Shaping a nanobody against glutaredoxin

The site considered here on glutaredoxin, a small redox protein, posed a problem of mixed chemistry. Its helical and strand segments set leucines, an isoleucine and a valine among arginines, a lysine and a glutamate. Covering such a surface means keeping water away from the greasy side chains without leaving the charged ones short of partners.

The target sequence was: MPPESILPELTFYSRPGCHLCEQAQAHLLALDYRFTEVDITGDAELERLYGHDIPVLAAGNRVLIKGVFGKGRLSTLKLLLVREARERQSG

The starting nanobody was: QVQLQESGGGLVQPGGSLRLSCAASGTSFFIYRMGWYRQAPGKERELVASIDFDGSPSYAESVEGRFTISRDNVKNTLYLQMNSLKPEDTAMYYCRDISTDSWGQGTQVTVSS

Structure prediction before any mutation:
Amino acid sequence: MPPESILPELTFYSRPGCHLCEQAQAHLLALDYRFTEVDITGDAELERLYGHDIPVLAAGNRVLIKGVFGKGRLSTLKLLLVREARERQSG
Amino acid sequence: QVQLQESGGGLVQPGGSLRLSCAASGTSFFIYRMGWYRQAPGKERELVASIDFDGSPSYAESVEGRFTISRDNVKNTLYLQMNSLKPEDTAMYYCRDISTDSWGQGTQVTVSS
């Protein structure tokens, strides 16, 4: 498994009081995802982009997963991110 | 940057079937949510079906039970199997990488008696 430093920077968009967001965060942590959490509340651009989709995990402007962050889905996603990162390193 | 190319459209009689394909190139197909959209003359483009990286599909009510979306992550190809076609399914059909908002050029589906 490559070091976490080759994976893209991930942003977790959330809102306080969101039960799906709490579950998503717990699952991200359990699977050793590294991410920056951003509260979208009161930010007009973030509300426009993600307000109907929360929670959202993104790499830059690429939405990777939204809504229900099941552990199986997150495990699959991490493997795909590692594969993408390895392919990027190989050129 | 992902590049998308649709194929498989054509003229078919009501009740017939078509299978659309979308070949994707680039790295984003491995991870991303993909979809089929359609646009009939004089109408707005609408989502027909979408599919997540793990194969989980979603369908518009108007096509549920008749259309099946699928993907092959090895071939980087998205499919739409369209059965029991109706004249109201006539439209230009577009493949989209929803994650990057990238679109194909479209393939015409015409359902006419």

All structures and binding changes described here were computed, not measured in the lab. Residues are numbered sequentially along each chain, not by an antibody scheme, and CDR1 to CDR3 are the nanobody's binding loops. Each trial was made on the best design up to that point, the current lead, and compared with it. The starting design had no reliably predicted position on the target.

Trial 1. If the binder took on F53Y, its engagement with the target was predicted to be impaired. The replacement added a hydroxyl to an aromatic ring in CDR2. Neither version could be placed on the target with confidence, so no contacts explained the difference. The starting design remained the current lead.

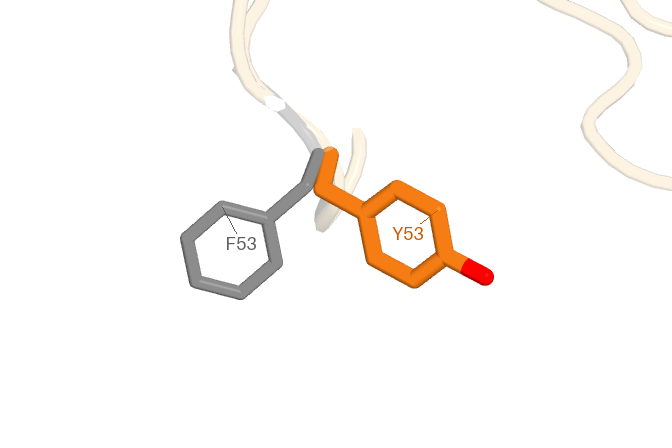
F53Y in superimposed binders, with the old side chain gray and the new one orange; target residues, blue in close-ups, are too distant to appear here. Each close-up shows one of several predicted models, with close polar atoms joined by dashes; only those that persist from model to model count as bonds in the text.

Trial 2. In the variant with F29Y and R33I, the predicted interaction was greatly strengthened. The previously unplaced binder now settled on the target. In CDR1, Y29 lay against target R62 and R88 and hydrogen-bonded to R88, while I33 rested on target L64. Tyrosine offers a polar group that phenylalanine lacks, and isoleucine plausibly suited a leucine neighbor better than a positive charge did on this arginine-rich surface. Their separate contributions were unknown, and both were carried forward.

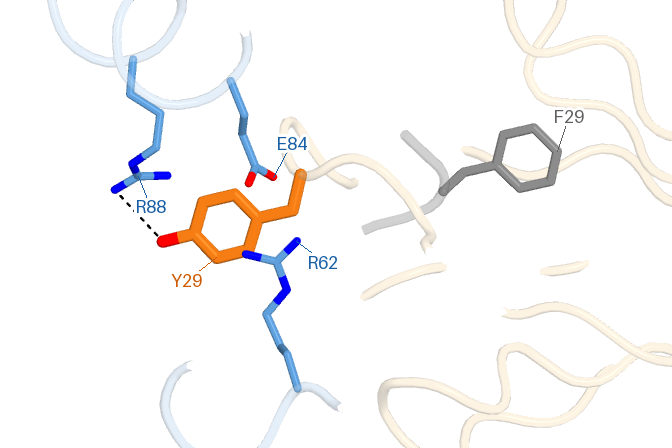
F29Y in superimposed binders, with target R62, E84 and R88.

Trial 3. Together, I98Q and S99F were expected to weaken binding sharply. In the current lead's CDR3, I98 only grazed target K66, but S99 hydrogen-bonded to the backbone of target V63, including a backbone-to-backbone link. The variant had no dependable placement. A bulky phenylalanine may have prevented the close approach of the two chains, although I98Q could also have contributed. Neither was kept.

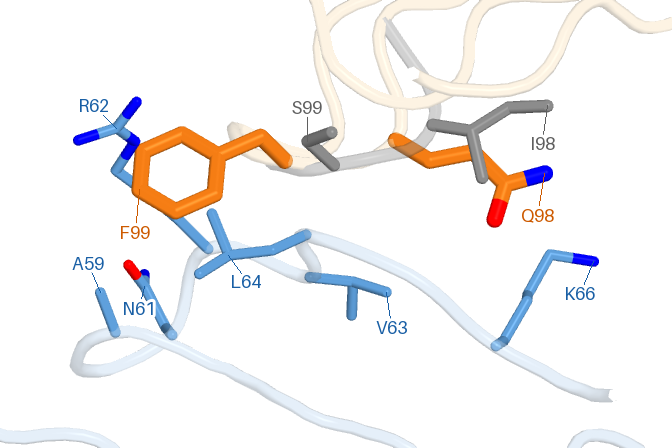
I98Q and S99F in superimposed binders, near target R62, V63, L64 and K66.

Trial 4. With Y29Q and F53Y, the binder's modelled engagement was severely impaired. Binder Y29 had lain against target R62 and R88, while F53 had nestled among target I65, R73, T76, L77 and L80. No convincing bound arrangement remained. Losing the ring at 29 or bringing a hydroxyl into the largely nonpolar patch around 53 could each have been responsible, and the pair was dropped.

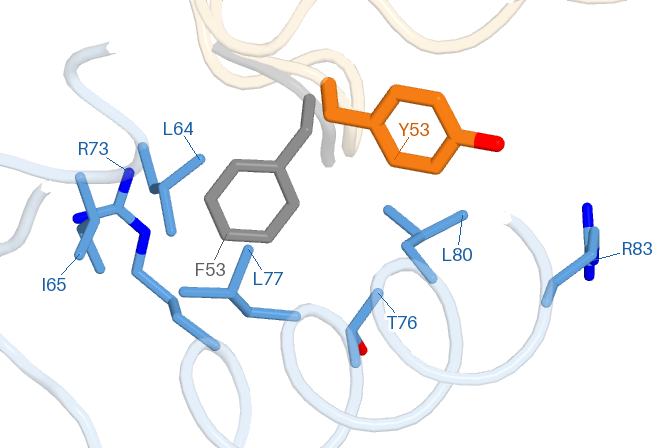
F53Y in superimposed binders, with target I65, R73, T76, L77 and L80.

Trial 5. In the F53P variant, the computed interaction was much weaker. Proline could hardly fill the space that phenylalanine had occupied between target I65 and the helix bearing L77 and L80, and it also constrains the backbone. Either effect might explain why the binder no longer found a clear position. The current lead kept F53.

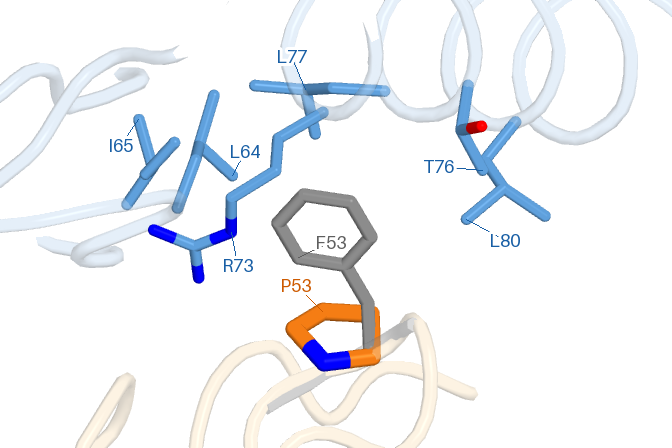
F53P in superimposed binders, near target I65, R73, L77 and L80.

Trial 6. F53Y alone, now on the lead carrying Y29 and I33, was predicted to weaken binding greatly. A single added hydroxyl turned a defined fit against target I65, L77 and their neighbors into an uncertain one. There was probably too little room for it, or no partner to repay its removal from water. This replacement was discarded, and it would have sufficed to account for the loss in trial 4.

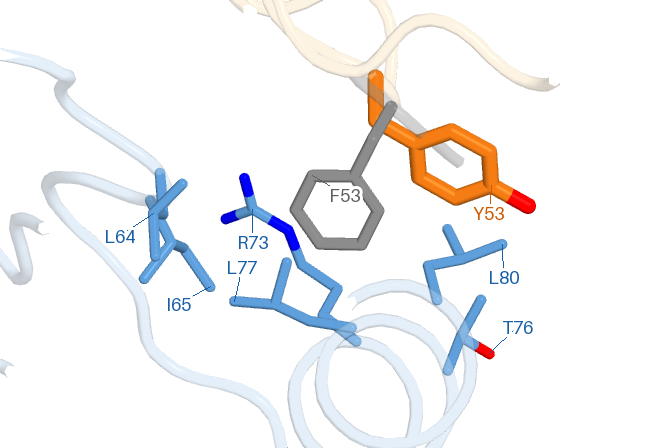
F53Y beside target L64, I65, R73, T76, L77 and L80.

Trial 7. If the binder took on Y29D and D52W, its engagement was expected to be badly impaired. Binder D52 had formed a salt bridge with target R73, which a large, neutral tryptophan could not reproduce. Aspartate at 29 complemented the charge of target R62 and R88 but lacked the broad ring that had lain against them. The variant could not be positioned reliably, leaving the blame undivided, and the current lead stood.

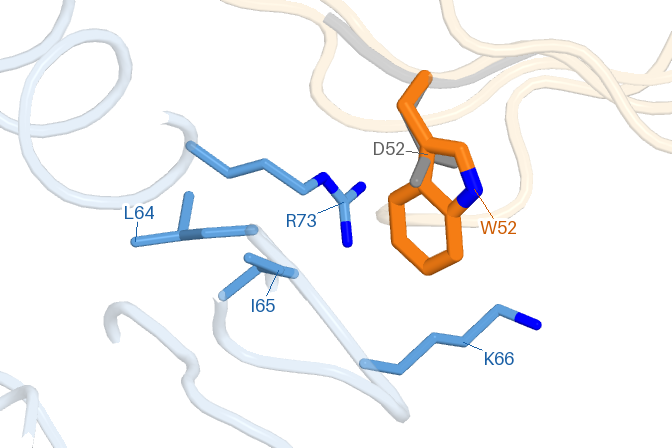
D52W in superimposed binders, with target L64, I65, K66 and R73.

Trial 8. In the variant with F30L and S56F, the predicted interaction was greatly weakened. Binder F30 had leaned on target L80, its backbone hydrogen-bonded to target E84, while S56 just brushed target R73. The new complex was too uncertain to interpret. Leucine may have supported CDR1 less well, or the ring at 56 may have crowded R73. Neither was retained.

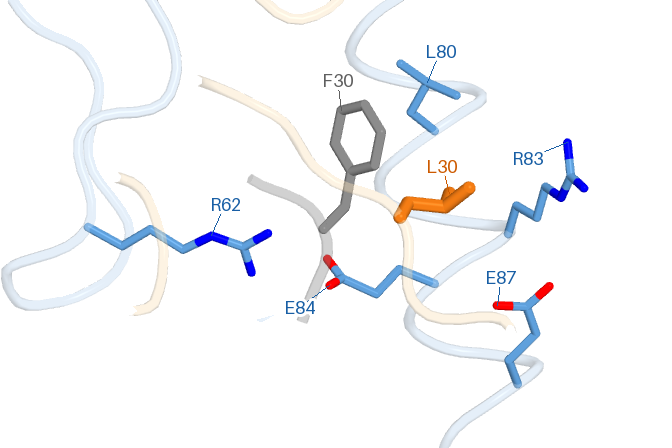
F30L near target R62, L80, R83, E84 and E87.

Trial 9. The prediction for P57T with S58N was stronger binding. Neither CDR2 position made a lasting contact with the target before or after, so direct contacts did not explain the gain. One possibility is that the replacements let the loop present D52 and F53 more comfortably. Both joined the current lead.

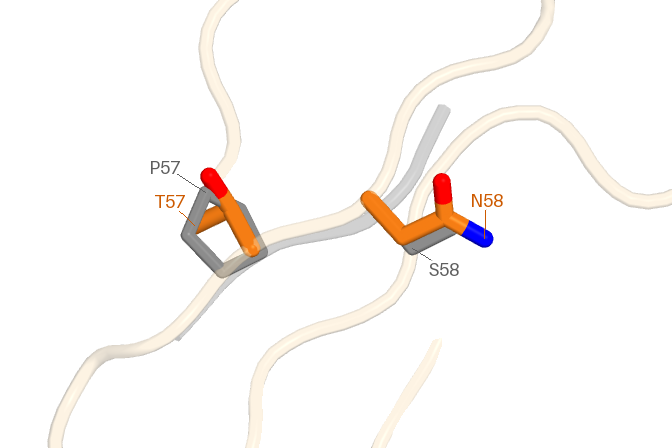
P57T and S58N, with no target residue near enough to be drawn.

Trial 10. With F30L and F53L, the binder's computed engagement fell steeply. The original rings had both touched target L80, and F53 had also reached I65 and L77, whereas the variant lacked a trustworthy fit. Leucine is nonpolar too, which suggested that size or flat shape mattered in at least one of these positions. Both phenylalanines stayed.

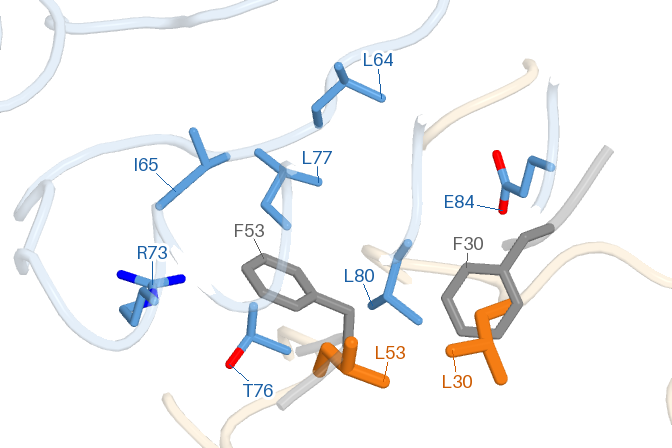
F30L and F53L with target I65, R73, L77, L80 and E84.

Trial 11. In the variant with D52H and F53N, the modelled interaction was far weaker. Histidine removed the negative charge paired with target R73, and asparagine put a small polar amide where a ring had covered target I65, L77 and L80. The loss of a defined complex could have reflected either change, and both were set aside.

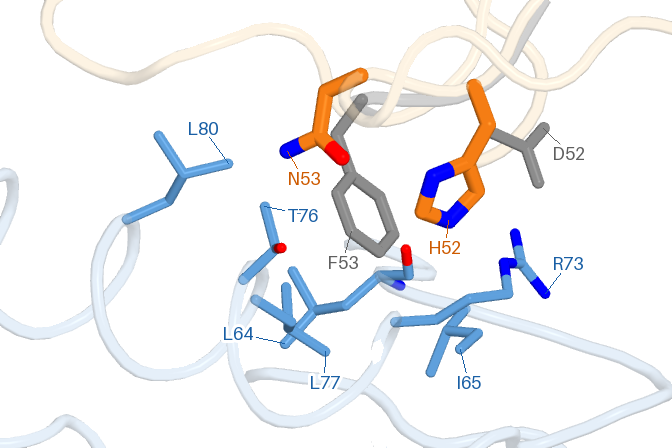
D52H and F53N in superimposed binders, near target I65, R73, L77 and L80.

Trial 12. F53R was expected to weaken binding severely. It introduced a positive charge where phenylalanine had met nonpolar side chains and target R73, and the binder's placement became uncertain. The cost of burying that charge and repulsion from R73 were both plausible causes. The current lead was unchanged.

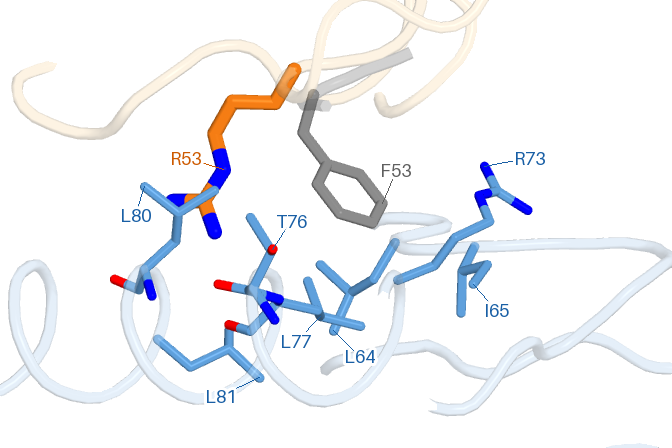
F53R in superimposed binders, with target I65, R73, L77, L80 and L81.

Trial 13. If the binder took on F30D and F53Q, its engagement was predicted to suffer heavily. Both rings that had touched target L80 gave way to polar groups, and no reliable complex emerged. Lost nonpolar contact was a likely cause, perhaps compounded by placing aspartate near target E84. The pair went no further.

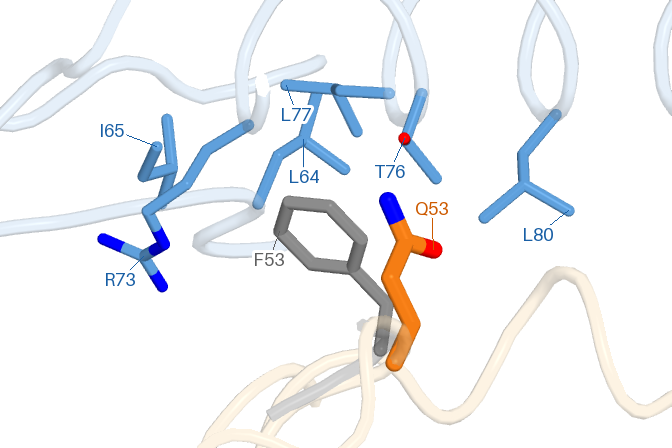
F53Q in superimposed binders, beside target I65, T76, L77 and L80.

Trial 14. In the S56D variant, the computed interaction was greatly weakened. Aspartate might have seemed a natural partner for target R73, but it only skimmed that residue, as serine had. The contacts changed in CDR1 instead: binder Y32 lost its packing against target L77 and L80, and Y29 its packing against target R88, while F30 gained contact with target R83. This suggested that the binder had shifted into a poorer fit, and S56 was retained.

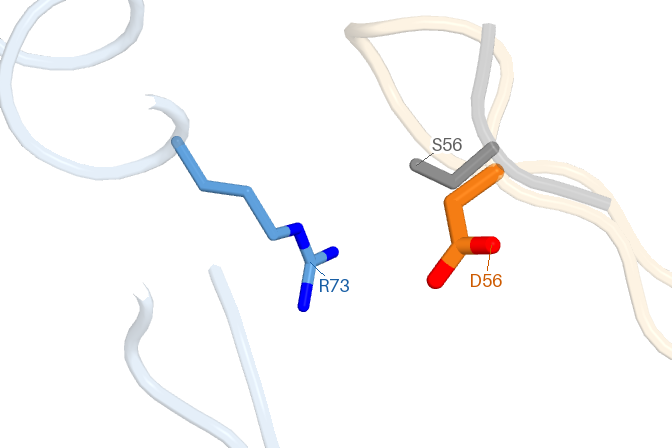
S56D beside target R73.

Trial 15. Y29L with F53L was predicted to weaken binding sharply. In the current lead, Y29 spread across target R62, E84 and R88 and hydrogen-bonded to R88, while F53 occupied the patch around target L77. With leucines, the binding arrangement was unresolved. The missing rings or the missing hydroxyl may have mattered; F53L also appeared in trial 10 but was never tested alone. Neither replacement was kept.

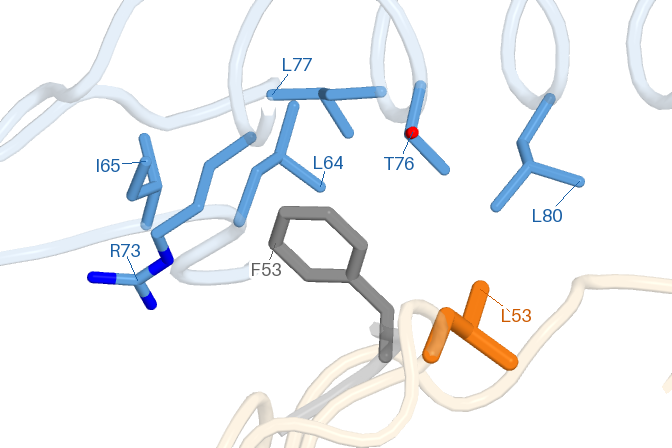
F53L with target L64, I65, R73, T76, L77 and L80.

Trial 16. With G55D, the binder's predicted engagement was enhanced. Neither glycine nor aspartate at this CDR2 position touched the target consistently, so the contacts gave no explanation. Aspartate might have steadied the turn or added a distant attraction to the basic site, although S56D had shown that extra negative charge was not enough in itself. G55D was carried forward.

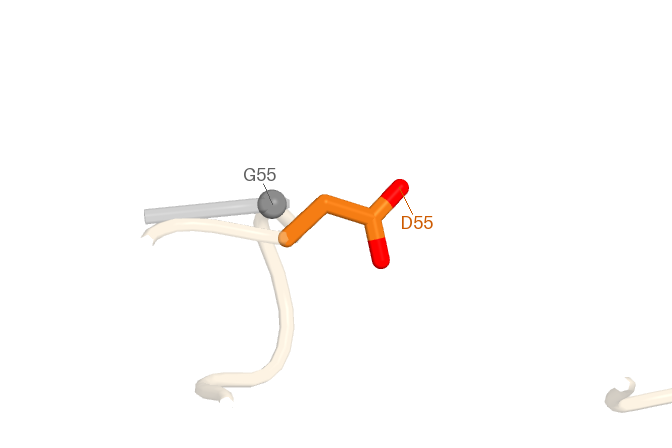
G55D, with no target residue close enough to be shown.

The best design combined F29Y, R33I, G55D, P57T and S58N. It was predicted to bind far better than the start, with moderate confidence in the modelled interface.

Its sequence was: QVQLQESGGGLVQPGGSLRLSCAASGTSYFIYIMGWYRQAPGKERELVASIDFDDSTNYAESVEGRFTISRDNVKNTLYLQMNSLKPEDTAMYYCRDISTDSWGQGTQVTVSS

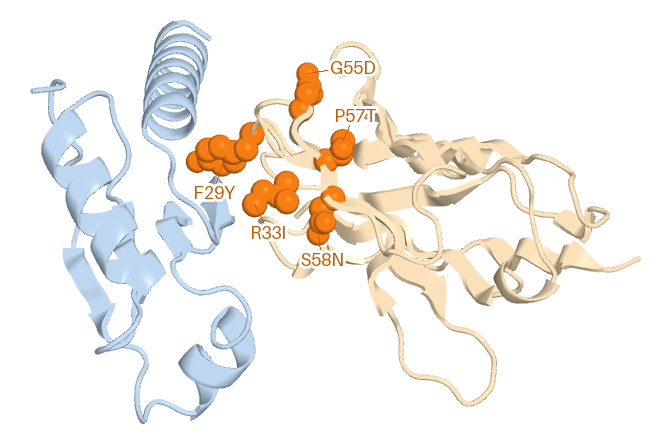
The whole final complex, with the target pale blue, the binder pale orange and the side chains that differ from the start as orange spheres.

Overall, the predictions favored a nonpolar center with polar partners around it. At the center, binder F53 sat among target I65, R73, T76, L77 and L80, Y32 covered target L64, L77, L80 and L81, and I33 met L64. Around them, binder D52 and D54 formed salt bridges with target R73, Y29 lay along target R62, E84 and R88, and S28 supplied the final design's hydrogen bond to R88. Binder Y32 and the F30 backbone hydrogen-bonded to target E84, while S99 bonded to the backbone of target V63 and T100 rested on target R62.

The clearest predicted preferences were for phenylalanine at binder position 53, where tyrosine, proline and arginine each did great harm alone, and against aspartate at 56. Paired replacements argued, less directly, for keeping aromatic rings at 29 and 30, an acid at 52 and small side chains at 56 and 99. The predictions also favored D55 and the T57 and N58 pair, which made no steady contact with the target.